# A nanobody on the helices of glutathione S-transferase

A methionine is the landmark of this site: an exposed, flexible, greasy side chain on a helical surface, with acidic residues close by and a patch of proline, phenylalanine and leucine to one side. The target is glutathione S-transferase, from a family of enzymes best known for attaching glutathione to reactive molecules. The binder is a nanobody, which reaches the target mainly through three loops, CDR1 to CDR3. Everything here, structures and shifts in binding alike, comes from computation and not from the bench.

Target sequence: MQGRDIISLYTFERNNPKHSQVFSGHSLPRHLARTYGLYGKDQREAALLDMVNDGVEDLRLKYIQLIYQNYESGKAAYVEALPGQLRPFENLLSKNHGGKAFIVGDHISFADYNLVELMRNHLVLAAGCLASCPLLAAYVERVSARPHLRTYLESAAHCDRPINGNGKQ

Starting nanobody: QVQLQESGGGLVQAGGSLRLSCAASGSISGLNYLGWYRQAPGKLRELVAAILRSGTKYYADSVKGRFTISRDNAKNTVYLQMNSLKAEDTAVYYCNAYRFGGSGLDLYWGQGTQVTVSS

Co-folded model of the target and the binder:
Amino acid sequence: MQGRDIISLYTFERNNPKHSQVFSGHSLPRHLARTYGLYGKDQREAALLDMVNDGVEDLRLKYIQLIYQNYESGKAAYVEALPGQLRPFENLLSKNHGGKAFIVGDHISFADYNLVELMRNHLVLAAGCLASCPLLAAYVERVSARPHLRTYLESAAHCDRPINGNGKQ
Amino acid sequence: QVQLQESGGGLVQAGGSLRLSCAASGSISGLNYLGWYRQAPGKLRELVAAILRSGTKYYADSVKGRFTISRDNAKNTVYLQMNSLKAEDTAVYYCNAYRFGGSGLDLYWGQGTQVTVSS
């Protein structure tokens, strides 16, 4: 099993409360990230990656609440609020090689895969949600185009899997 | 807006201990990252220790096993316990924090406190 497959499965389970356990984004992603070299170059980067991943998970919890608890009545307000919720990630990218590198540092990390997966789910929810975040939009495309991830994203294993356990998206 | 103020620096003999404190002007429970950095003359500022909202802690290799970061949310204070001090630990120590919020990423720095370790 390749490391990207493990990270993608981890991300899918966090979107499914029926299958979820209480996850610390720090414990599961850090173990996988260390095994596959996806945890930054030093302790400074590791701490920043875990901080960013906390921010990704904060947004994921709001997304899960929308999907599973008030999709019909809450979707319009959720989508209207998205630009403000996405701005910290746009700002982090802008401070790292003008957004042409990764969320932290010069190498891809577990936080990049987690963020990109969450952004792709949001693009299904609201196709134009990245319009005010051009660096984030380009980043999502660039990471999704990486050969091993692209192969997975185009596979039946990914394409046939529902985004969320209740079928809403 | 969060303001950070360090205290507890000073002169100490090698092998000794100091505890640095960083008092925040507001609640630290909502801050995503609290850290200690240091800067020796002529060198770049470097990470010493960090503690995340989750309680997860990080240490530079040069201080691991000797320094401990901790936080007290009720007192809005973050601490750095420095044991077995060495001459190379001499530096100005800075507290910092990050908050995800509003329309961006907010970074806060303290003014620094001097630590001098004598042989």

Numbers run sequentially along each chain, so the nanobody's do not follow an antibody scheme. The landmark is target Met51. In the starting model, nanobody Asn32, Tyr33, Leu52, Tyr98 and Phe100 all lie against it. Nanobody Tyr58 reaches target Asp50, and nanobody Arg53 pairs with target Asp58.

## The CDR2 turn and the tip of CDR3

The first mutant carries three mutations: Ser54 to Arg in CDR2, and Ser103 to Asn and Gly104 to Ser in CDR3. Ser54 has no steady contact, while Ser103 and Gly104 only brush the target around Arg87 and Asn91. The mutant is predicted to bind better than the start and becomes the baseline. Arg54 now forms a salt bridge with target Asp54, and the backbone of Asn103 hydrogen-bonds to target Arg87; Ser104 still makes only light contact. The new pairing of opposite charges probably helps, though the three mutations are not separated.

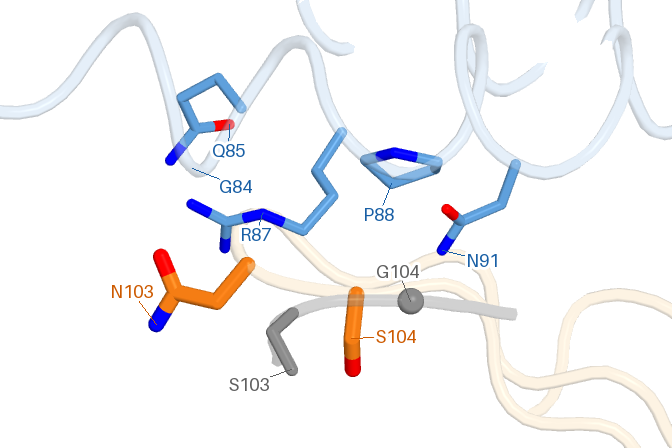
Ser103 to Asn and Gly104 to Ser, with the old side chains gray, the new ones orange, and target Gly84, Gln85, Arg87, Pro88 and Asn91 blue. Each close-up shows one of several predicted models, with close polar atoms joined by dashes; a bond that most other predictions lack is treated as absent in the text.

Next come Phe100 to Tyr, Gly102 to Lys and Ser104 to Tyr, all in CDR3. Phe100 is buried against target Met51, Gly55, Pro88, Phe89 and Leu92; the other two touch the target lightly. This mutant is far inferior by the score, and the baseline stays. The model no longer settles on a clear placement, so there are no new contacts to read. An added hydroxyl may suit Phe100's largely nonpolar surroundings poorly, but any of the three could be at fault.

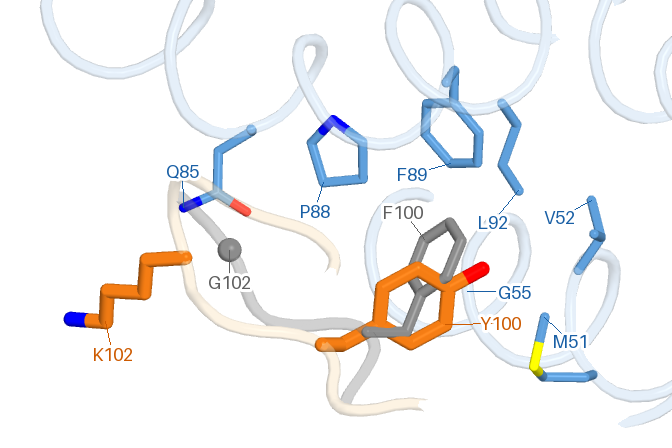
Phe100 to Tyr and Gly102 to Lys, with target Met51, Val52, Gly55, Gln85, Pro88, Phe89 and Leu92.

In CDR2, Arg54 to Gly is combined with Tyr58 to Phe. Arg54 holds the salt bridge with target Asp54; Tyr58 lies over target Ala46, Ala47 and Asp50 and hydrogen-bonds to Asp50. The pair is expected to reduce affinity severely, and the baseline is kept. Again no reliable placement emerges. Both mutations remove a polar partner for an acidic residue, which may be the common cause.

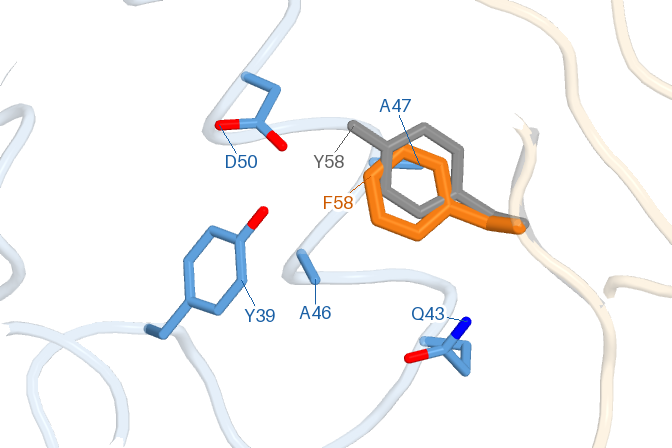
Tyr58 to Phe, laid onto the earlier design's pose, with target Tyr39, Gln43, Ala46, Ala47 and Asp50.

Another CDR2 pair is Ala50 to Gln and Arg53 to Tyr. Ala50 sits lightly beside target Ala47, and Arg53 bridges to target Asp58. By the score the mutant is much inferior, so nothing is carried forward. Its placement is uncertain too. Tyrosine cannot supply the positive charge that faces Asp58, which may contribute.

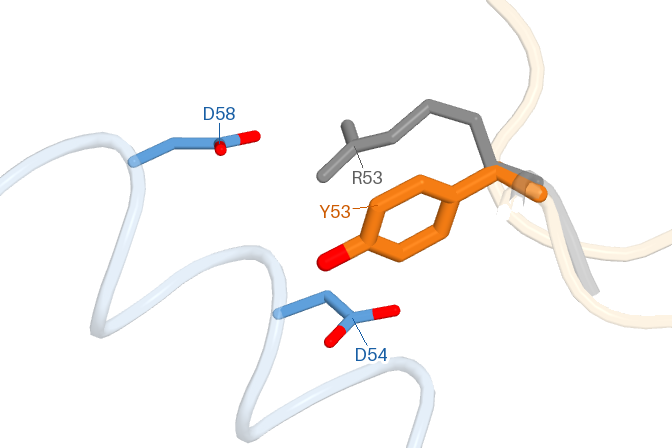
Arg53 to Tyr, laid onto the earlier design's pose, with target Asp54 and Asp58.

The following mutant joins Leu52 to Gly, Arg54 to Trp and Leu105 to Phe. Leu52 covers target Asp50 and Met51, Arg54 pairs with target Asp54, and Leu105 rests on target Pro88 and Leu92. It is predicted to bind far worse, leaving the baseline unchanged. With no trustworthy pose, the contacts cannot assign blame. Glycine does, however, strip away the side chain that covers Met51, and tryptophan gives up a charge.

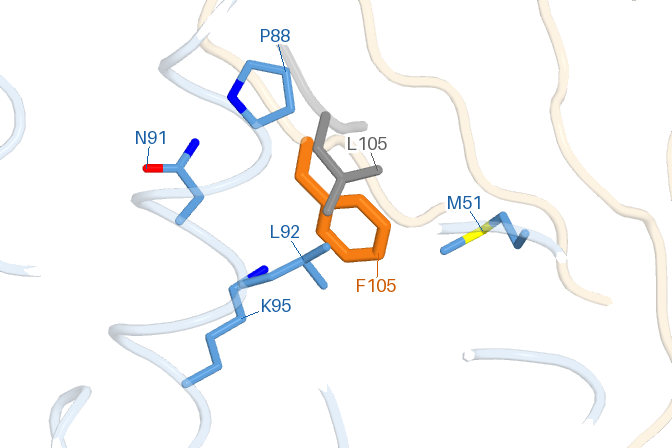
Leu105 to Phe, laid onto the earlier design's pose, with target Met51, Pro88, Asn91, Leu92 and Lys95.

## The outer edges of CDR2 and CDR3

Here Thr56 becomes Lys and Leu107 becomes Glu. Neither original residue has a steady contact with the target. The mutant is superior by the score, and both mutations enter the baseline. Lys56 forms a salt bridge with target Asp50 and a hydrogen bond to target Tyr39, while Glu107 forms a salt bridge with target Lys95. Each new charge meets its opposite, a likely reason for the gain, though the two shares are unknown.

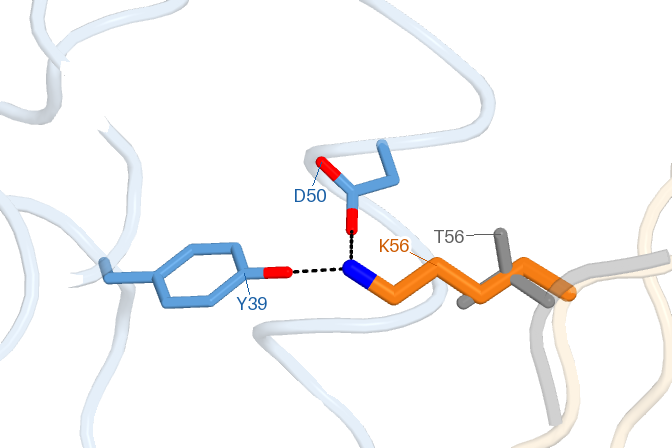
Thr56 to Lys, with target Tyr39 and Asp50.

Tyr33 to Thr in CDR1 is then paired with Phe100 to Leu. Tyr33 lies across target Ala47, Leu48 and Met51; Phe100 fills the space between target Met51, Gly55, Pro88 and Phe89. Affinity is expected to fall sharply, and the baseline holds. Thr33 only grazes Met51, and Leu100 reaches just Pro88 and Leu92. Leu52's contact with Met51, the backbone hydrogen bond from Tyr59 to target Gln43 and the Glu107 bridge also vanish. Two smaller side chains probably leave the surface poorly covered.

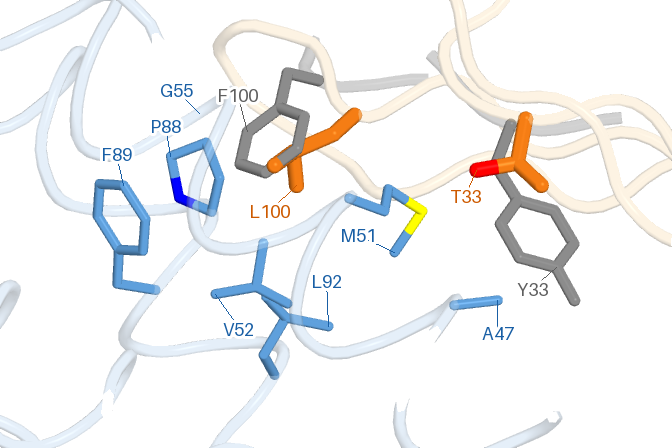
Phe100 to Leu and Tyr33 to Thr, with target Ala47, Met51, Val52, Gly55, Pro88, Phe89 and Leu92.

Arg99 to Tyr and Leu105 to Phe come next. Arg99 has no steady contact; Leu105 lies on target Pro88 and Leu92, and its backbone hydrogen-bonds to target Asn91. The score is essentially level, so the baseline is retained. Phe105 spreads over Pro88, Asn91, Leu92 and Lys95, but the backbone bond and the Glu107 bridge are lost, and Tyr99 adds nothing steady. Wider aromatic contact may simply offset those losses.

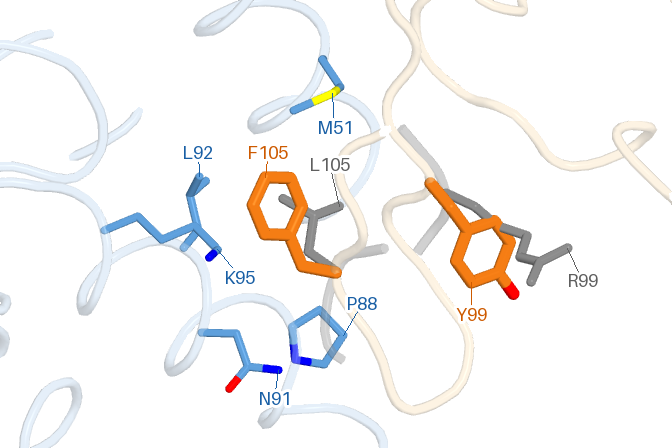
Leu105 to Phe and Arg99 to Tyr, with target Met51, Pro88, Asn91, Leu92 and Lys95.

A further mutant has Leu52 to Met, Tyr98 to Ile and Ser104 to His. Leu52 covers target Asp50 and Met51, Tyr98 covers target Leu48 and Met51, and Ser104 makes slight contact with target Pro88 and Asn91. Predicted binding is about the same, and the baseline stays. Met52 now touches Ala47 and Met51, Ile98 only Met51, and His104 lightly meets Pro88. Phe100, Asn103 and Leu105 gain contacts, while the salt bridges of Arg53 and Glu107 and Tyr59's backbone bond disappear. The nonpolar replacements at 52 and 98 still cover Met51, perhaps softening the losses.

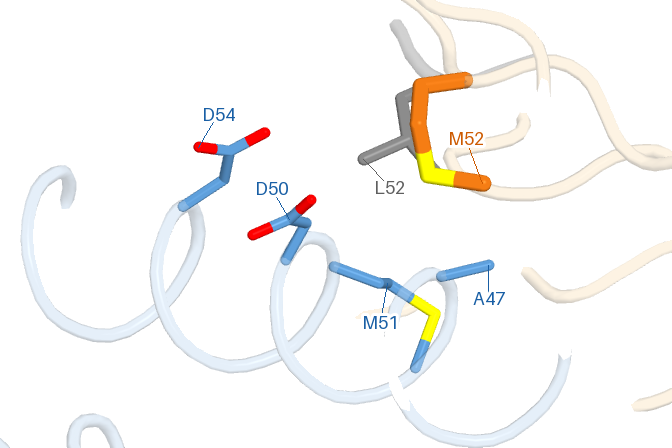
Leu52 to Met, with target Ala47, Asp50, Met51 and Asp54.

Ala50 to Met, Asn103 to Tyr and Glu107 to Leu are tested together. Ala50 brushes target Ala47, Asn103 lightly touches target Gly84, Arg87 and Asn91, and Glu107 pairs with target Lys95. The mutant is predicted to bind far worse and is not adopted. No dependable placement remains. Extra bulk at 50 or 103 may crowd the interface; the lost Glu107 bridge is a weaker explanation, since the two preceding mutants lose it without a drop.

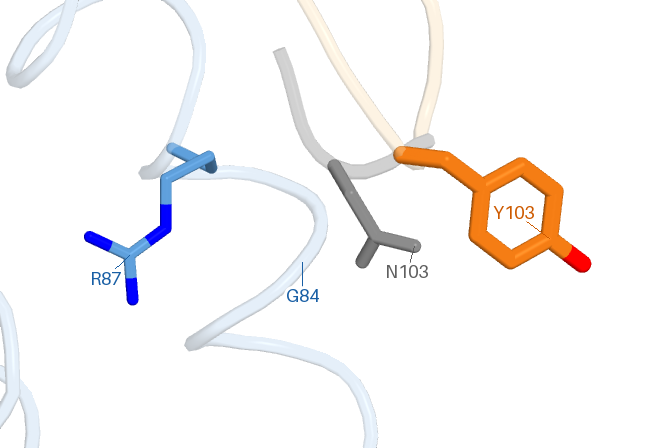
Asn103 to Tyr, with target Gly84 and Arg87.

## Where CDR1 meets CDR2

Tyr33 to Val accompanies Tyr58 to Lys. Tyr33 spans target Ala47, Leu48 and Met51, and Tyr58 covers target Ala46, Ala47 and Asp50 while hydrogen-bonding to Asp50. By the score this mutant is greatly inferior to the baseline, which remains. Val33 keeps only Met51. Lys58 rests on the two alanines and forms a salt bridge with Asp50, yet contacts from Tyr59, Tyr98 and Phe100 are lost. One new charge pair apparently does not repay the loss of two broad aromatic side chains.

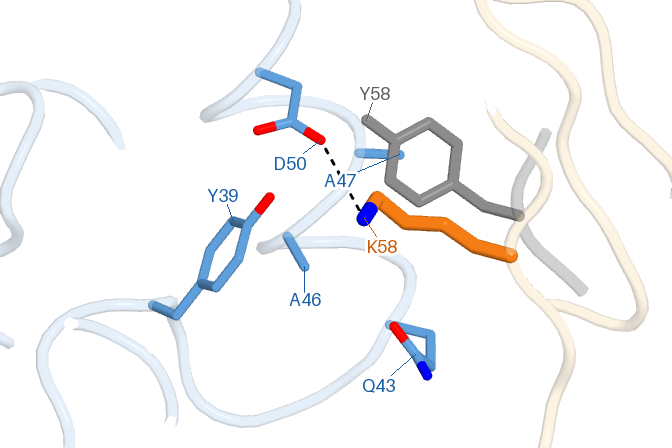
Tyr58 to Lys, with target Tyr39, Gln43, Ala46, Ala47 and Asp50.

The next set is Ala50 to Tyr, Phe100 to Leu and Gly101 to Ser. Ala50 and Gly101 make slight contact with target Ala47 and Pro88 respectively; Phe100 again fills the space by target Met51, Gly55, Pro88 and Phe89. A large drop in affinity is expected, and the baseline survives. Tyr50 does gain packing on Ala47 and Asp50 and a hydrogen bond to Asp50, but the whole nanobody shifts. Leu100 reaches only Pro88 and Leu92, and Lys56 loses its bond to Tyr39. Bulk at 50 and a smaller residue at 100 may both disturb the fit.

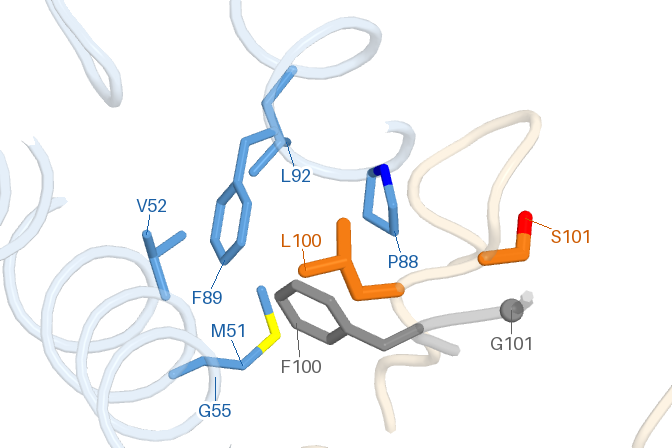
Phe100 to Leu and Gly101 to Ser, with target Met51, Val52, Gly55, Pro88, Phe89 and Leu92.

Asn32 to His, Tyr33 to Thr and Tyr58 to Lys follow. Asn32 lies against target Met51, and the two tyrosines make the contacts already described. This combination is predicted to bind far worse, so the baseline does not change. The pose cannot be trusted, leaving the cause open, though losing both aromatic rings is a plausible part of it.

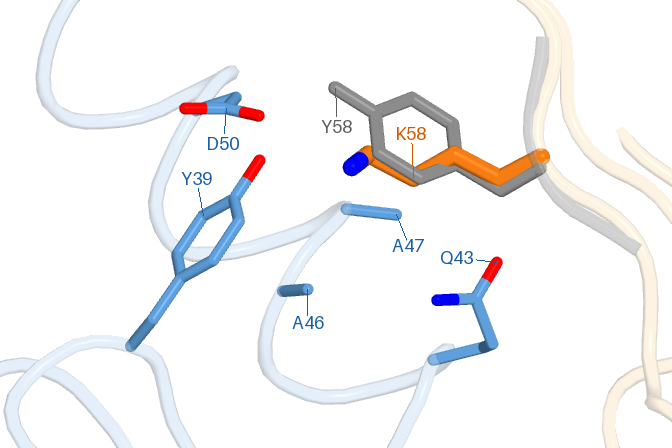
Tyr58 to Lys, laid onto the earlier design's pose, with target Tyr39, Gln43, Ala46, Ala47 and Asp50.

## The nonpolar patch and the helix around Met51

Three CDR3 mutations come together: Phe100 to Lys, Asn103 to Thr and Leu105 to Ser. Phe100 and Leu105 supply nonpolar contact around target Pro88, while Asn103 touches its neighbors lightly. The mutant is inferior by the score, and the baseline is kept. Lys100 merely skims target Asp58, and Thr103 and Ser105 hold nothing steady. Polar replacements probably suit this greasy patch badly.

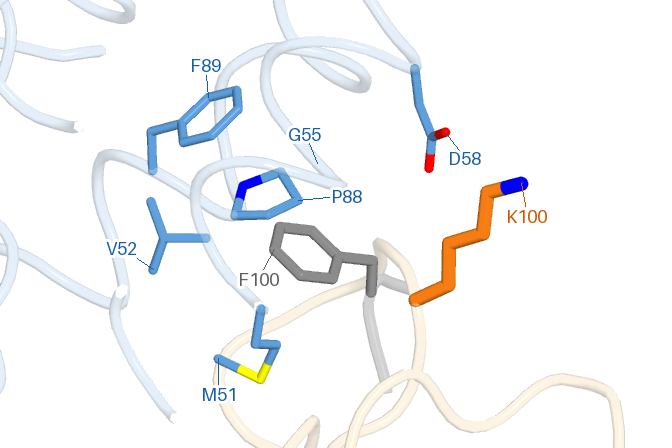
Phe100 to Lys, with target Met51, Val52, Gly55, Asp58, Pro88 and Phe89.

Tyr33 to Phe, Leu52 to Met and Tyr59 to His form another mutant. Tyr33 and Leu52 both cover target Met51; Tyr59 contributes its backbone bond to target Gln43. Binding is predicted to be worse, and the baseline stands. Phe33 keeps all its partners and Met52 adds Ala47, but His59 loses the backbone bond, Asn32 leaves Met51, and Lys56 comes near target Arg30. That last approach of like charges may cost something.

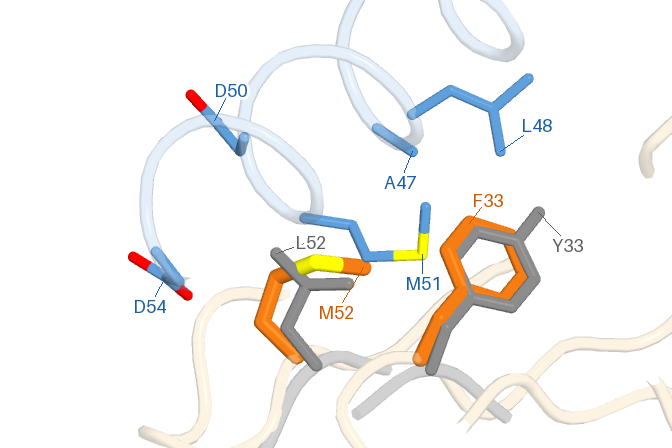
Leu52 to Met and Tyr33 to Phe, with target Ala47, Leu48, Asp50, Met51 and Asp54.

Leu52 to Ile is joined by Asn103 to His. The old residues cover target Asp50 and Met51, and lightly touch target Gly84, Arg87 and Asn91. The score barely moves, so the baseline is retained. Ile52 keeps Asp50 but not Met51, His103 still brushes Gly84 and Arg87, and Arg54 gains packing on target Asp54. Similar size and greasiness at 52 may explain the tolerance.

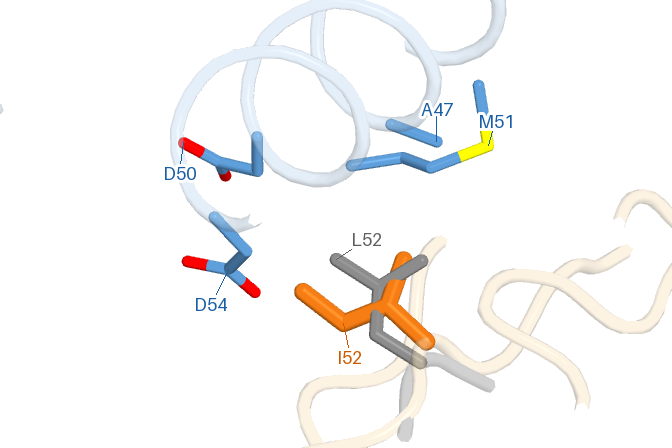
Leu52 to Ile, with target Ala47, Asp50, Met51 and Asp54.

Arg53 to Val, Tyr58 to Phe and Tyr98 to Phe make up the next mutant. Arg53 pairs with target Asp58, Tyr58 hydrogen-bonds to target Asp50, and Tyr98 lies on target Leu48 and Met51. It is expected to reduce affinity, and the baseline is unchanged. Val53 has no steady contact. Phe58 and Phe98 keep their packing, but the bond to Asp50 is gone. Lost polar partners for two aspartates are the likeliest reason.

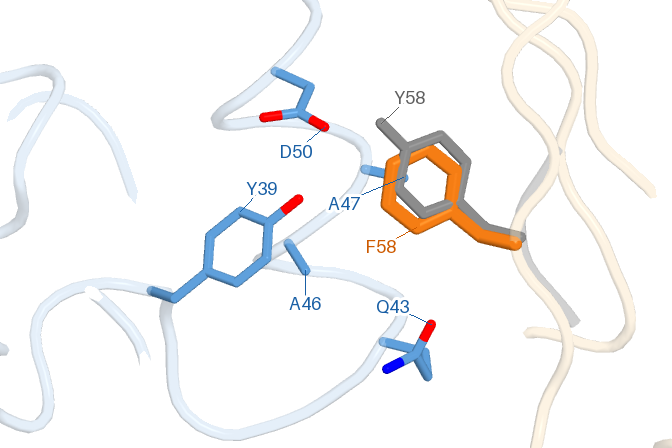
Tyr58 to Phe, with target Tyr39, Gln43, Ala46, Ala47 and Asp50.

The best design is therefore the baseline set by the Lys56 and Glu107 mutant, which also carries Arg54, Asn103 and Ser104. It is predicted to bind far better than the start.

Final nanobody: QVQLQESGGGLVQAGGSLRLSCAASGSISGLNYLGWYRQAPGKLRELVAAILRRGKKYYADSVKGRFTISRDNAKNTVYLQMNSLKAEDTAVYYCNAYRFGGNSLDEYWGQGTQVTVSS

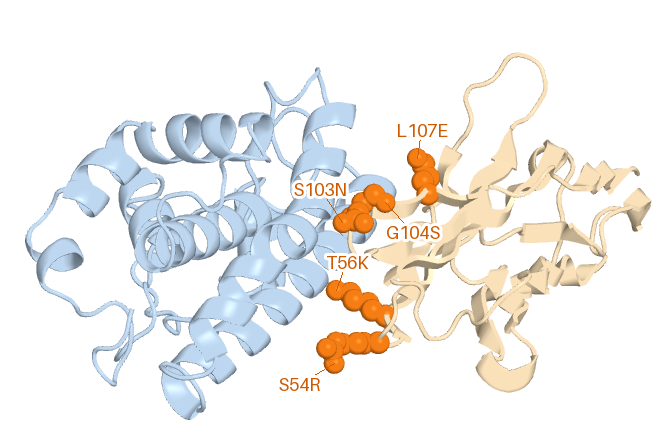
The whole final complex, with the target pale blue, the binder pale orange, and the side chains that differ from the start as orange spheres.

## What this target wants from a binder

The predictions favor a greasy, largely aromatic center ringed by matched charges. Around target Met51, they favor tyrosine at nanobody 33 and phenylalanine at 100. Threonine or valine at 33, and tyrosine, leucine or lysine at 100, appear only in inferior mutants, though always with other mutations. Position 52 needs nonpolar bulk: methionine and isoleucine can be tolerated, while glycine appears only in a far inferior mutant. At 105, leucine serves well beside Pro88 and Leu92; phenylalanine gives mixed results, and serine occurs in an inferior mutant.

Tyrosine at 58 offers both packing and a hydrogen bond to Asp50, and neither phenylalanine nor lysine appears in a mutant that matches it. For the acidic residues, positive side chains are favored: arginine at 54 for Asp54, lysine at 56 for Asp50, and, less certainly, arginine at 53 for Asp58. Glutamate at 107 answers Lys95, but that bridge can vanish without a predicted loss.

What to avoid is bulk at position 50, where glutamine, methionine and tyrosine all appear in far inferior mutants, and polar or undersized replacements facing the nonpolar patch. Because mutations were always combined, these remain leanings about single positions, not proofs.